Engineer: The target is a CHRD domain-containing protein from Chitinophaga, possibly just one domain of it. The binder is a nanobody, numbered sequentially along its chain.

Target: MQKLLLLLLATYLVCSSCSKYKDDSQRRKFVSMMLDSSFIIGEDPKAVVTYADPSEENPAGFPTLLVSGFSYNKLYYTFSITSTDSLLHPGTYVSGMSGNALTLLDSSSHILSANADQGAFSLTILSVKDSTVQGEFTATLVNETSGESHQLQRGAFRTNFSRQ

Starting nanobody: QVQLQESGGGLVQAGGSLRLSCAKSGRGYFIQMMGWFRQAPGKEREFVAAIQGIVRSNNYADSVKGRFTILRDKGMNTAYLQMNSLEPEDTAVYYCAASRFDIESDEMFDFWGQGTQVTVSS

Modelled complex:
């Protein structure tokens, strides 16, 4: 019932006259964003959800989503979200927690980051179904060398993930 | 900031075994790769082994393949180096290293431990 409802909502948003997808795992996998004024997109990100033992950084041992990949213009991206309970759920996650971070590495080895120490990262998981997660994100990234701020807007992703 | 602390070093006879441990503490970043490097007296620091989280791959220097095994816990909070069939040329200070990137390159390791001495006697 919930899978059918989400499929209907997804197909309605993409194509109001037809339903092309029966299962979220069949949809395109990508990460996209507007970094300052530049549109950036990559296909087929790598992703895992890990259920770690408790630690100082994650005392409850809650699951963490890790996503990384390259854009077509050679930007390396990586982001992580640690859930607030024993399952990865739809909801909004912010960089105030040490496990919630976004880092970009450009082809000139400049590092832009948003984490608990600098910048701001907000990610909303829209759905988790069929070993597929999708969401949207925004950030204020800090160049780790210069200290300059960069704005990330209209971040979006969909990825299959494996469990560890 | 992320901090790394090695343990398990010491003196061992040739042919023996040691297991090194590296514990991660601190916050701000999720670690996606951990590795081991070593530096013998008068030599440059060299790569030994690395283990990645997302790609799920282990890589070894040719000189240690088949003798050393890198291991990790599920959360990448602890890495281990199981060293078997130790030889006198394995004598070195062993350094734990960590990266927030899942890219295999010496230049991408952001965090380093202080090192632990391994001495292999004849």
């Amino acid at each position: 019932m919930q899978k059918l409802l989400l499929l209907l909502l997804a197909t309605y948003l993409v194509c109001s006259s037809c339903s092309k997808y029966k299962d979220d795992s069949q949809r395109r996998k990508f990460v996209s964003m507007m970094l300052d004024s530049s549109f950036i997109i990559g296909e087929d990100p790598k992703a895992v959800v890990t259920y770690a033992d408790p630690s100082e950084e994650n005392p409850a041992g809650f699951p963490t989503l890790l996503v990384s990949g390259f854009s077509y213009n050679k930007l390396y991206y990586t982001f992580s979200i640690t859930s607030t309970d024993s399952l990865l759920h739809p909801g909004t996650y912010v960089s105030g927690m040490s496990g919630n971070a976004l880092t970009l590495l450009d082809s000139s080895s400049h590092i832009l980051s948003a984490n608990a120490d600098q910048g701001a990262f907000s990610l909303t998981i829209l759905s988790v179904k069929d070993s597929t997660v999708q969401g949207e994100f925004t950030a204020t990234l800090v160049n780790e060398t210069s200290g300059e701020s960069h704005q990330l807007q209209r971040g979006a992703f969909r990825t299959n993930f494996s469990r560890q | 900031q992320v901090q790394l602390q090695e343990s398990g070093g010491g003196l061992v006879q040739a042919g023996g075994s040691l297991r090194l441990s590296c514990a991660k503490s601190g916050r701000g970043y999720f670690i996606q790769m951990m590795g081991w490097f070593r530096q013998a007296p008068g030599k440059e620091r060299e790569f030994v082994a690395a283990i990645q989280g997302i790609v799920r791959s282990n890589n070894y220097a040719d000189s240690v393949k088949g003798r050393f095994t890198i291991l990790r816990d599920k959360g990448m909070n602890t890495a281990y180096l199981q060293m078997n069939s130790l030889e006198p040329e394995d004598t070195a200070v062993y350094y734990c290293a960590a990266s927030r990137f899942d890219i295999e390159s010496d230049e991408m390791f952001d965090f380093w431990g202080q090192g632990t001495q391994v001495t292999v006697s004849s």

What is the site like?

Analyst: It is mostly strands, carrying the target's L66, Y76, T78 and L105, with loops contributing the acidic E56, E57 and E144. All structures and changes in binding here are computed, not measured.

Engineer: The first round makes R27Y/G28Y in CDR1. What happens?

Analyst: It is expected to reduce affinity sharply. Both original residues only graze the target's E57, and the variant has no reliable binding pose. Such light contacts don't explain the loss, though two bulky rings may crowd the loop.

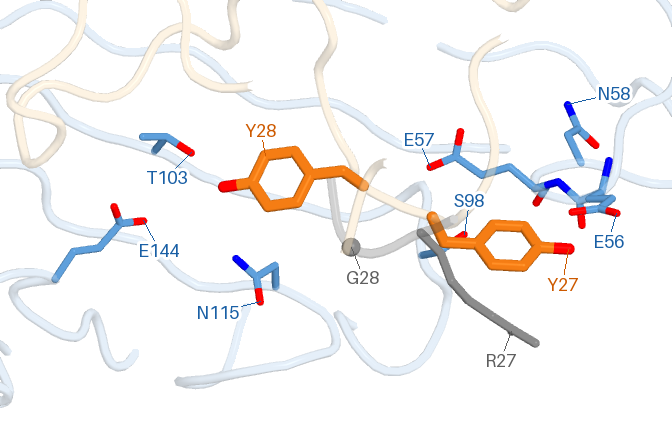
R27Y/G28Y overlaid on the earlier pose near target E56 and E57, with old side chains gray, new ones orange and target residues blue. Only one of the repeated predictions is pictured each time, with dashes for its possible hydrogen bonds; the discussion ignores those that don't recur across predictions.

Engineer: What about F30I/M108L, in CDR1 and CDR3?

Analyst: The predicted effect is positive, making this the running best. L108 packs against the target's L105, which methionine only brushed. I30 trades phenylalanine's packing on target T64 and L66 for lighter contacts. Elsewhere, the binder's R27 settles against target E56, while its Y29 loses a hydrogen bond to target N115.

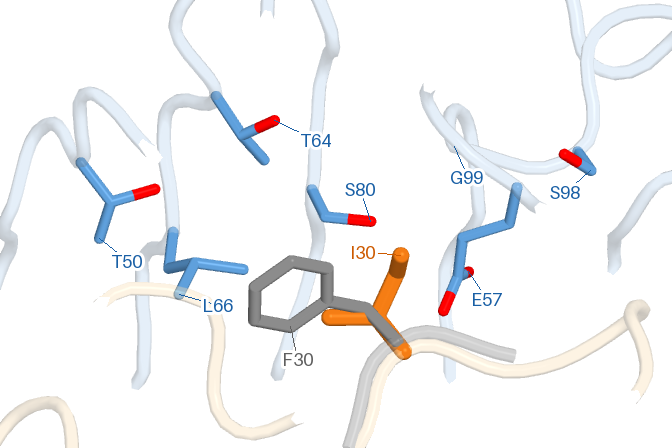
F30I beside target T64, L66 and S80.

Engineer: And R100L, in CDR3?

Analyst: That is predicted to be severely damaging. Arginine packs on the target's I111 and forms a salt bridge with its E144. Leucine cannot supply the charge, which may be why no convincing complex emerges.

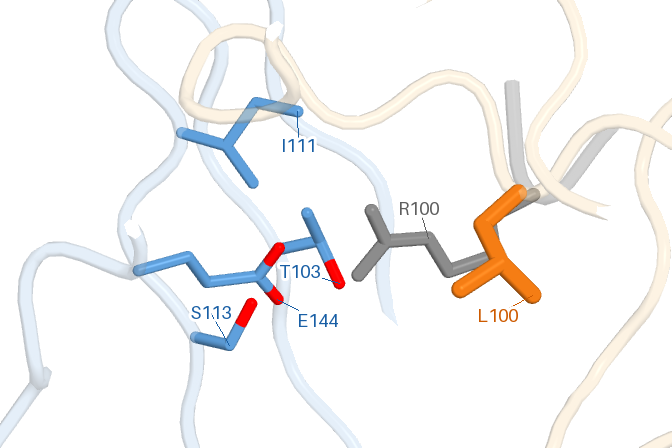
R100L overlaid on the earlier pose near target I111 and E144.

Engineer: How does G26L/R27N/R100Q/D102N fare, across CDR1 and CDR3?

Analyst: It is expected to hurt badly, leaving the pose uncertain. The binder's G26 and R27 contacted target E56, and its D102 made a backbone hydrogen bond to target Y76. Losing arginine's salt bridge is a plausible cause, but the changes can't be separated.

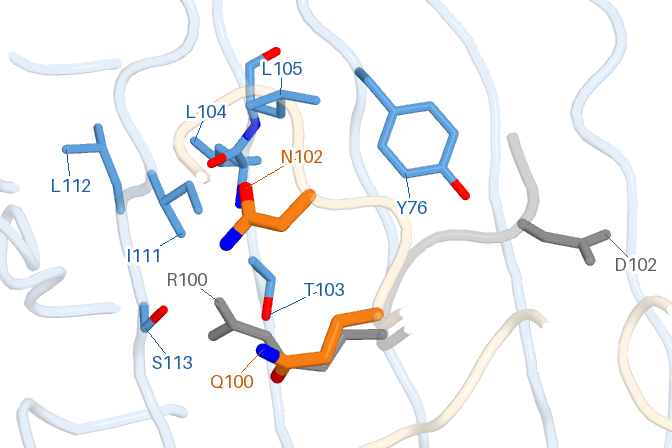
R100Q/D102N overlaid on the earlier pose near target Y76 and I111.

Engineer: Then R100K on its own?

Analyst: The predicted effect is strongly negative, again with no dependable pose. Positive charge alone seems insufficient. Arginine's longer reach and flat guanidinium group may let it lie on the target's I111 while pairing with E144.

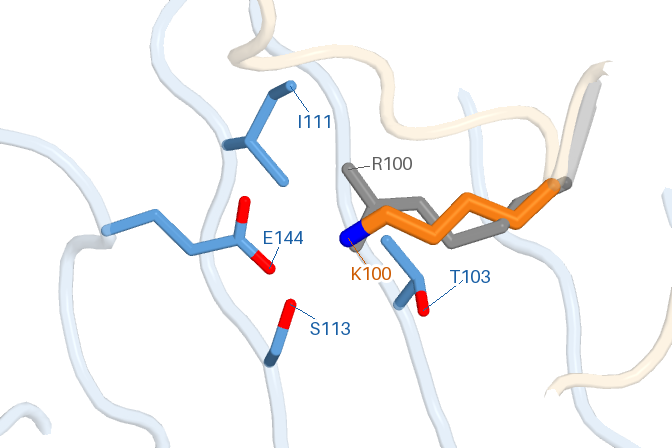
R100K overlaid on the earlier pose near target I111 and E144.

Engineer: What does the reversal L108M do?

Analyst: It is expected to reduce affinity, so leucine stays. Packing on the target's L105 fades to a glancing touch. This isolates position 108 and suggests that branched leucine fits there better than flexible methionine.

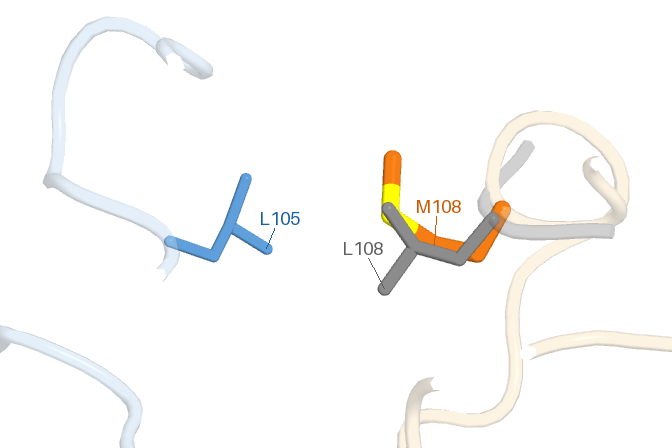
L108M beside target L105.

Engineer: And F101V, also in CDR3?

Analyst: Expect it to hurt a great deal. The phenylalanine ring lies against the target's Y76, T103, L105 and I111. Valine is probably too small to span that patch, and the variant can't be placed reliably.

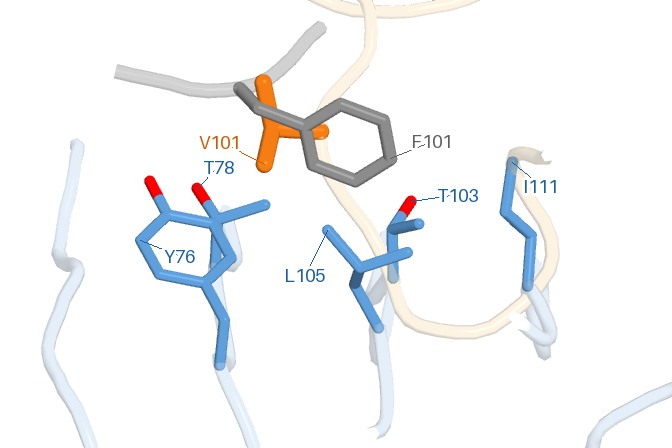
F101V overlaid on the earlier pose near target Y76, T103, L105 and I111.

Engineer: This round spans all three CDRs with Y29G/R56K/F101L/L108V. What is predicted?

Analyst: A large reduction in affinity, with no credible pose. The binder's Y29 and R56 had only faint contacts, whereas its F101 and L108 both packed on target L105. Shrinking that hydrophobic pair is a likely cause, though unproven.

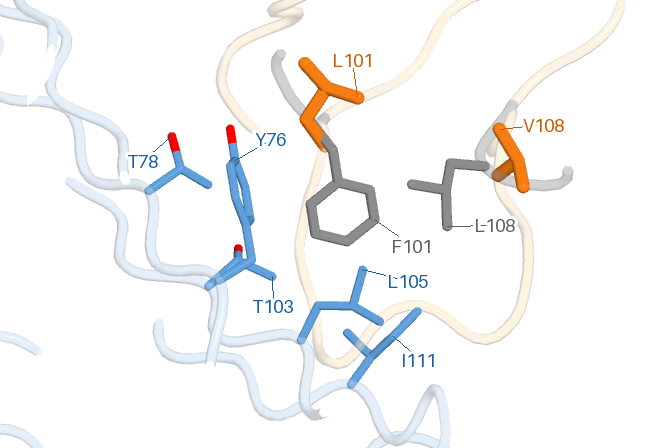
F101L/L108V overlaid on the earlier pose near target Y76, L105 and I111.

Engineer: What about G26K/R27W/R56E/D102G?

Analyst: That is predicted to be advantageous and becomes the running best. In CDR1, K26 packs on target E56 and E57 and hydrogen-bonds to the former's backbone. W27 swaps packing on target E56 for a backbone bond to E57. The binder's own E56 makes no lasting contact, and G102 keeps the backbone bond to target Y76, which needs no side chain. The binder's Y29, I30 and Q32 also gain contacts, with target D117, L66 and Y76 respectively. No single change can take the credit.

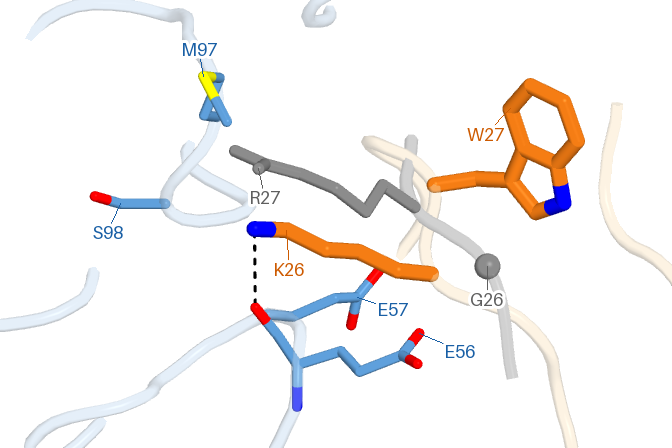
G26K/R27W beside target E56 and E57.

Engineer: Next is I30L/F101L/I103V/D110G, in CDR1 and CDR3.

Analyst: This is predicted to be highly damaging, and the pose is unresolved. I30 packed on target L66 and S80, and I103 on target F70 and Y76, while D110 hardly made contact. Trimming both F101 and I103 may leave target Y76 poorly covered, but the cause isn't isolated.

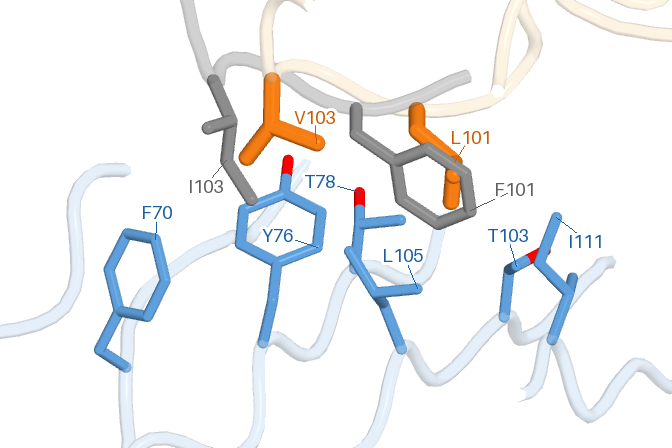
I103V/F101L beside target F70, Y76 and L105.

Engineer: And going back with K26G?

Analyst: It is expected to enhance affinity, giving a new running best. Lysine's packing disappears, but glycine hydrogen-bonds to target E56 through its backbone, and the binder's W27 and G28 gain packing and a backbone bond, respectively, with target E57. Flexibility may matter more here than a charge opposite the acidic loop.

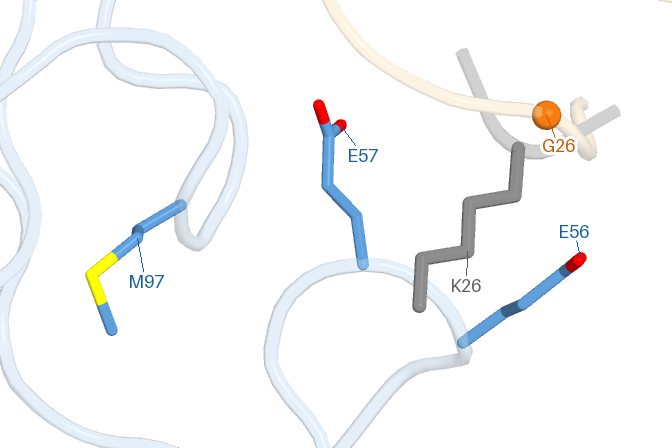
K26G beside target E56 and E57.

Engineer: How about Q32E, in CDR1?

Analyst: On this design, the predicted effect is heavily negative, with no trustworthy pose. Glutamine packs on target L66 and hydrogen-bonds to Y76 and T78. Glutamate is similar in shape, but its charge may be costly unless the surroundings position hydrogen-bond donors well.

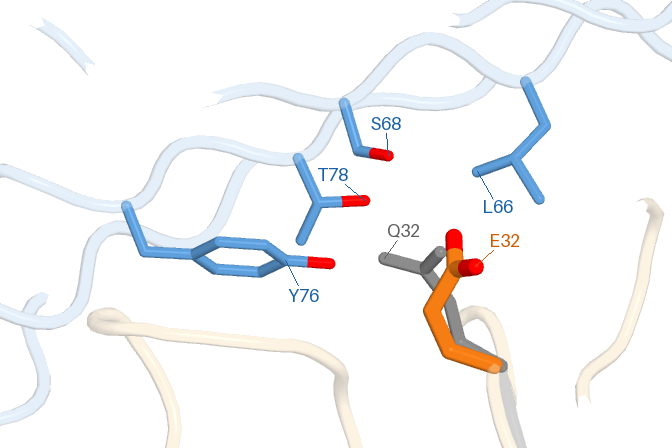
Q32E overlaid on the earlier pose near target L66, S68, Y76 and T78.

Engineer: What of G28V/Q32E/I54H/F101N?

Analyst: Affinity is expected to fall steeply, and no clear pose forms. Q32E and shrinking F101 were each predicted to be damaging alone. The variant also replaces G28, bonded to target E57, and CDR2's I54, which packed along target K46 to V48 and L66 to S68. Any could contribute.

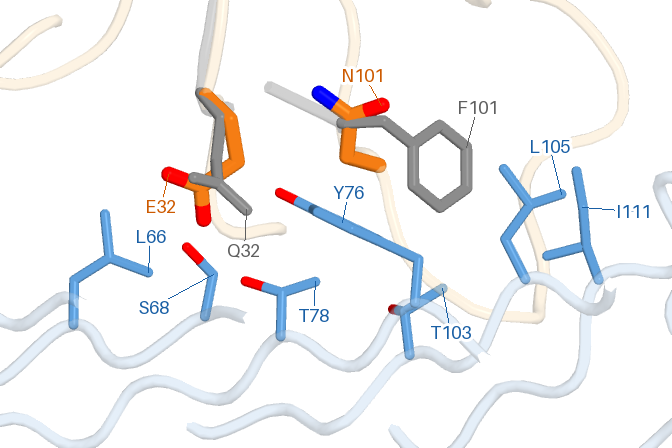
F101N/Q32E overlaid on the earlier pose near target S68, Y76, T78 and L105.

Engineer: And G53A, in CDR2?

Analyst: It is expected to help and is carried forward. Glycine's backbone bond to target Q164 gives way to light contacts with V48, L66 and Q164. The binder's I30 gains packing on target T78, while its Q32 loses the bond to target Y76 and its I54 leaves target V67. These contacts don't clearly explain the gain; the methyl group may steady the loop.

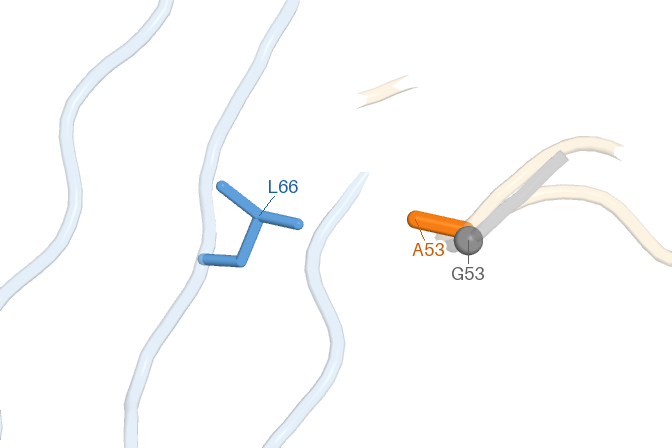
G53A beside target L66.

Engineer: What does Q32E do on this running best?

Analyst: Here it is predicted to be advantageous, and it is kept. Glutamine packed on target L66 and bonded to T78. Glutamate accepts hydrogen bonds from the target's S68, Y76 and T78 and packs on Y76, while the binder's V55 gains packing on target K46. Only G53A distinguishes this from the earlier solo Q32E, so alanine may help seat the carboxylate among those hydroxyls.

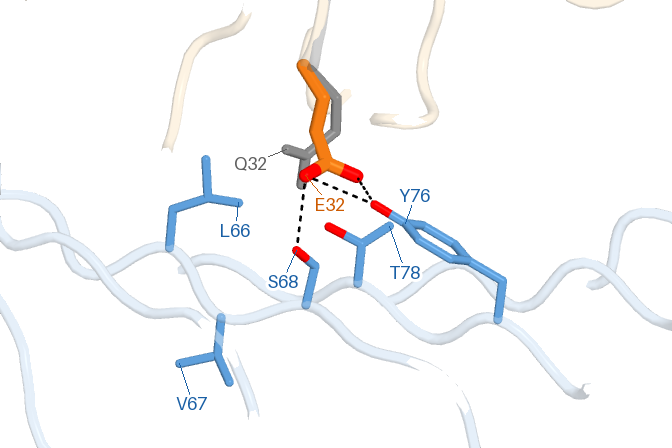
Q32E beside target S68, Y76 and T78.

Engineer: Which design is best overall?

Analyst: This one, carrying R27W/F30I/Q32E/G53A/R56E/D102G/M108L. Its modelled interface is confident, and its predicted affinity is far above the start's.

Final nanobody: QVQLQESGGGLVQAGGSLRLSCAKSGWGYIIEMMGWFRQAPGKEREFVAAIQAIVESNNYADSVKGRFTILRDKGMNTAYLQMNSLEPEDTAVYYCAASRFGIESDELFDFWGQGTQVTVSS

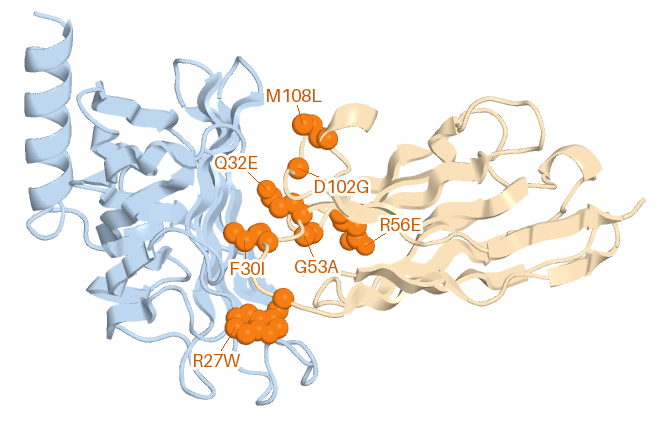
The final complex, with the target pale blue, the binder pale orange and side chains that differ from the start as orange spheres.

Engineer: So what does this target want from a binder?

Analyst: In CDR3, the predictions favor arginine at 100 for target I111 and E144, phenylalanine at 101 for the patch between target Y76 and I111, and leucine at 108 for target L105. In CDR1, they favor glycine at 26, whose backbone meets the acidic loop, and glutamate at 32 facing the target's hydroxyls, provided alanine occupies 53.

The binder's W27, G28, I30, I54 and I103 also carry the modelled interface, with hydrophobic packing or, for G28, a backbone bond, though none was changed alone. The predictions argue against replacing its R100, even with lysine, shrinking its F101, or assuming that a change behaves the same way in every design.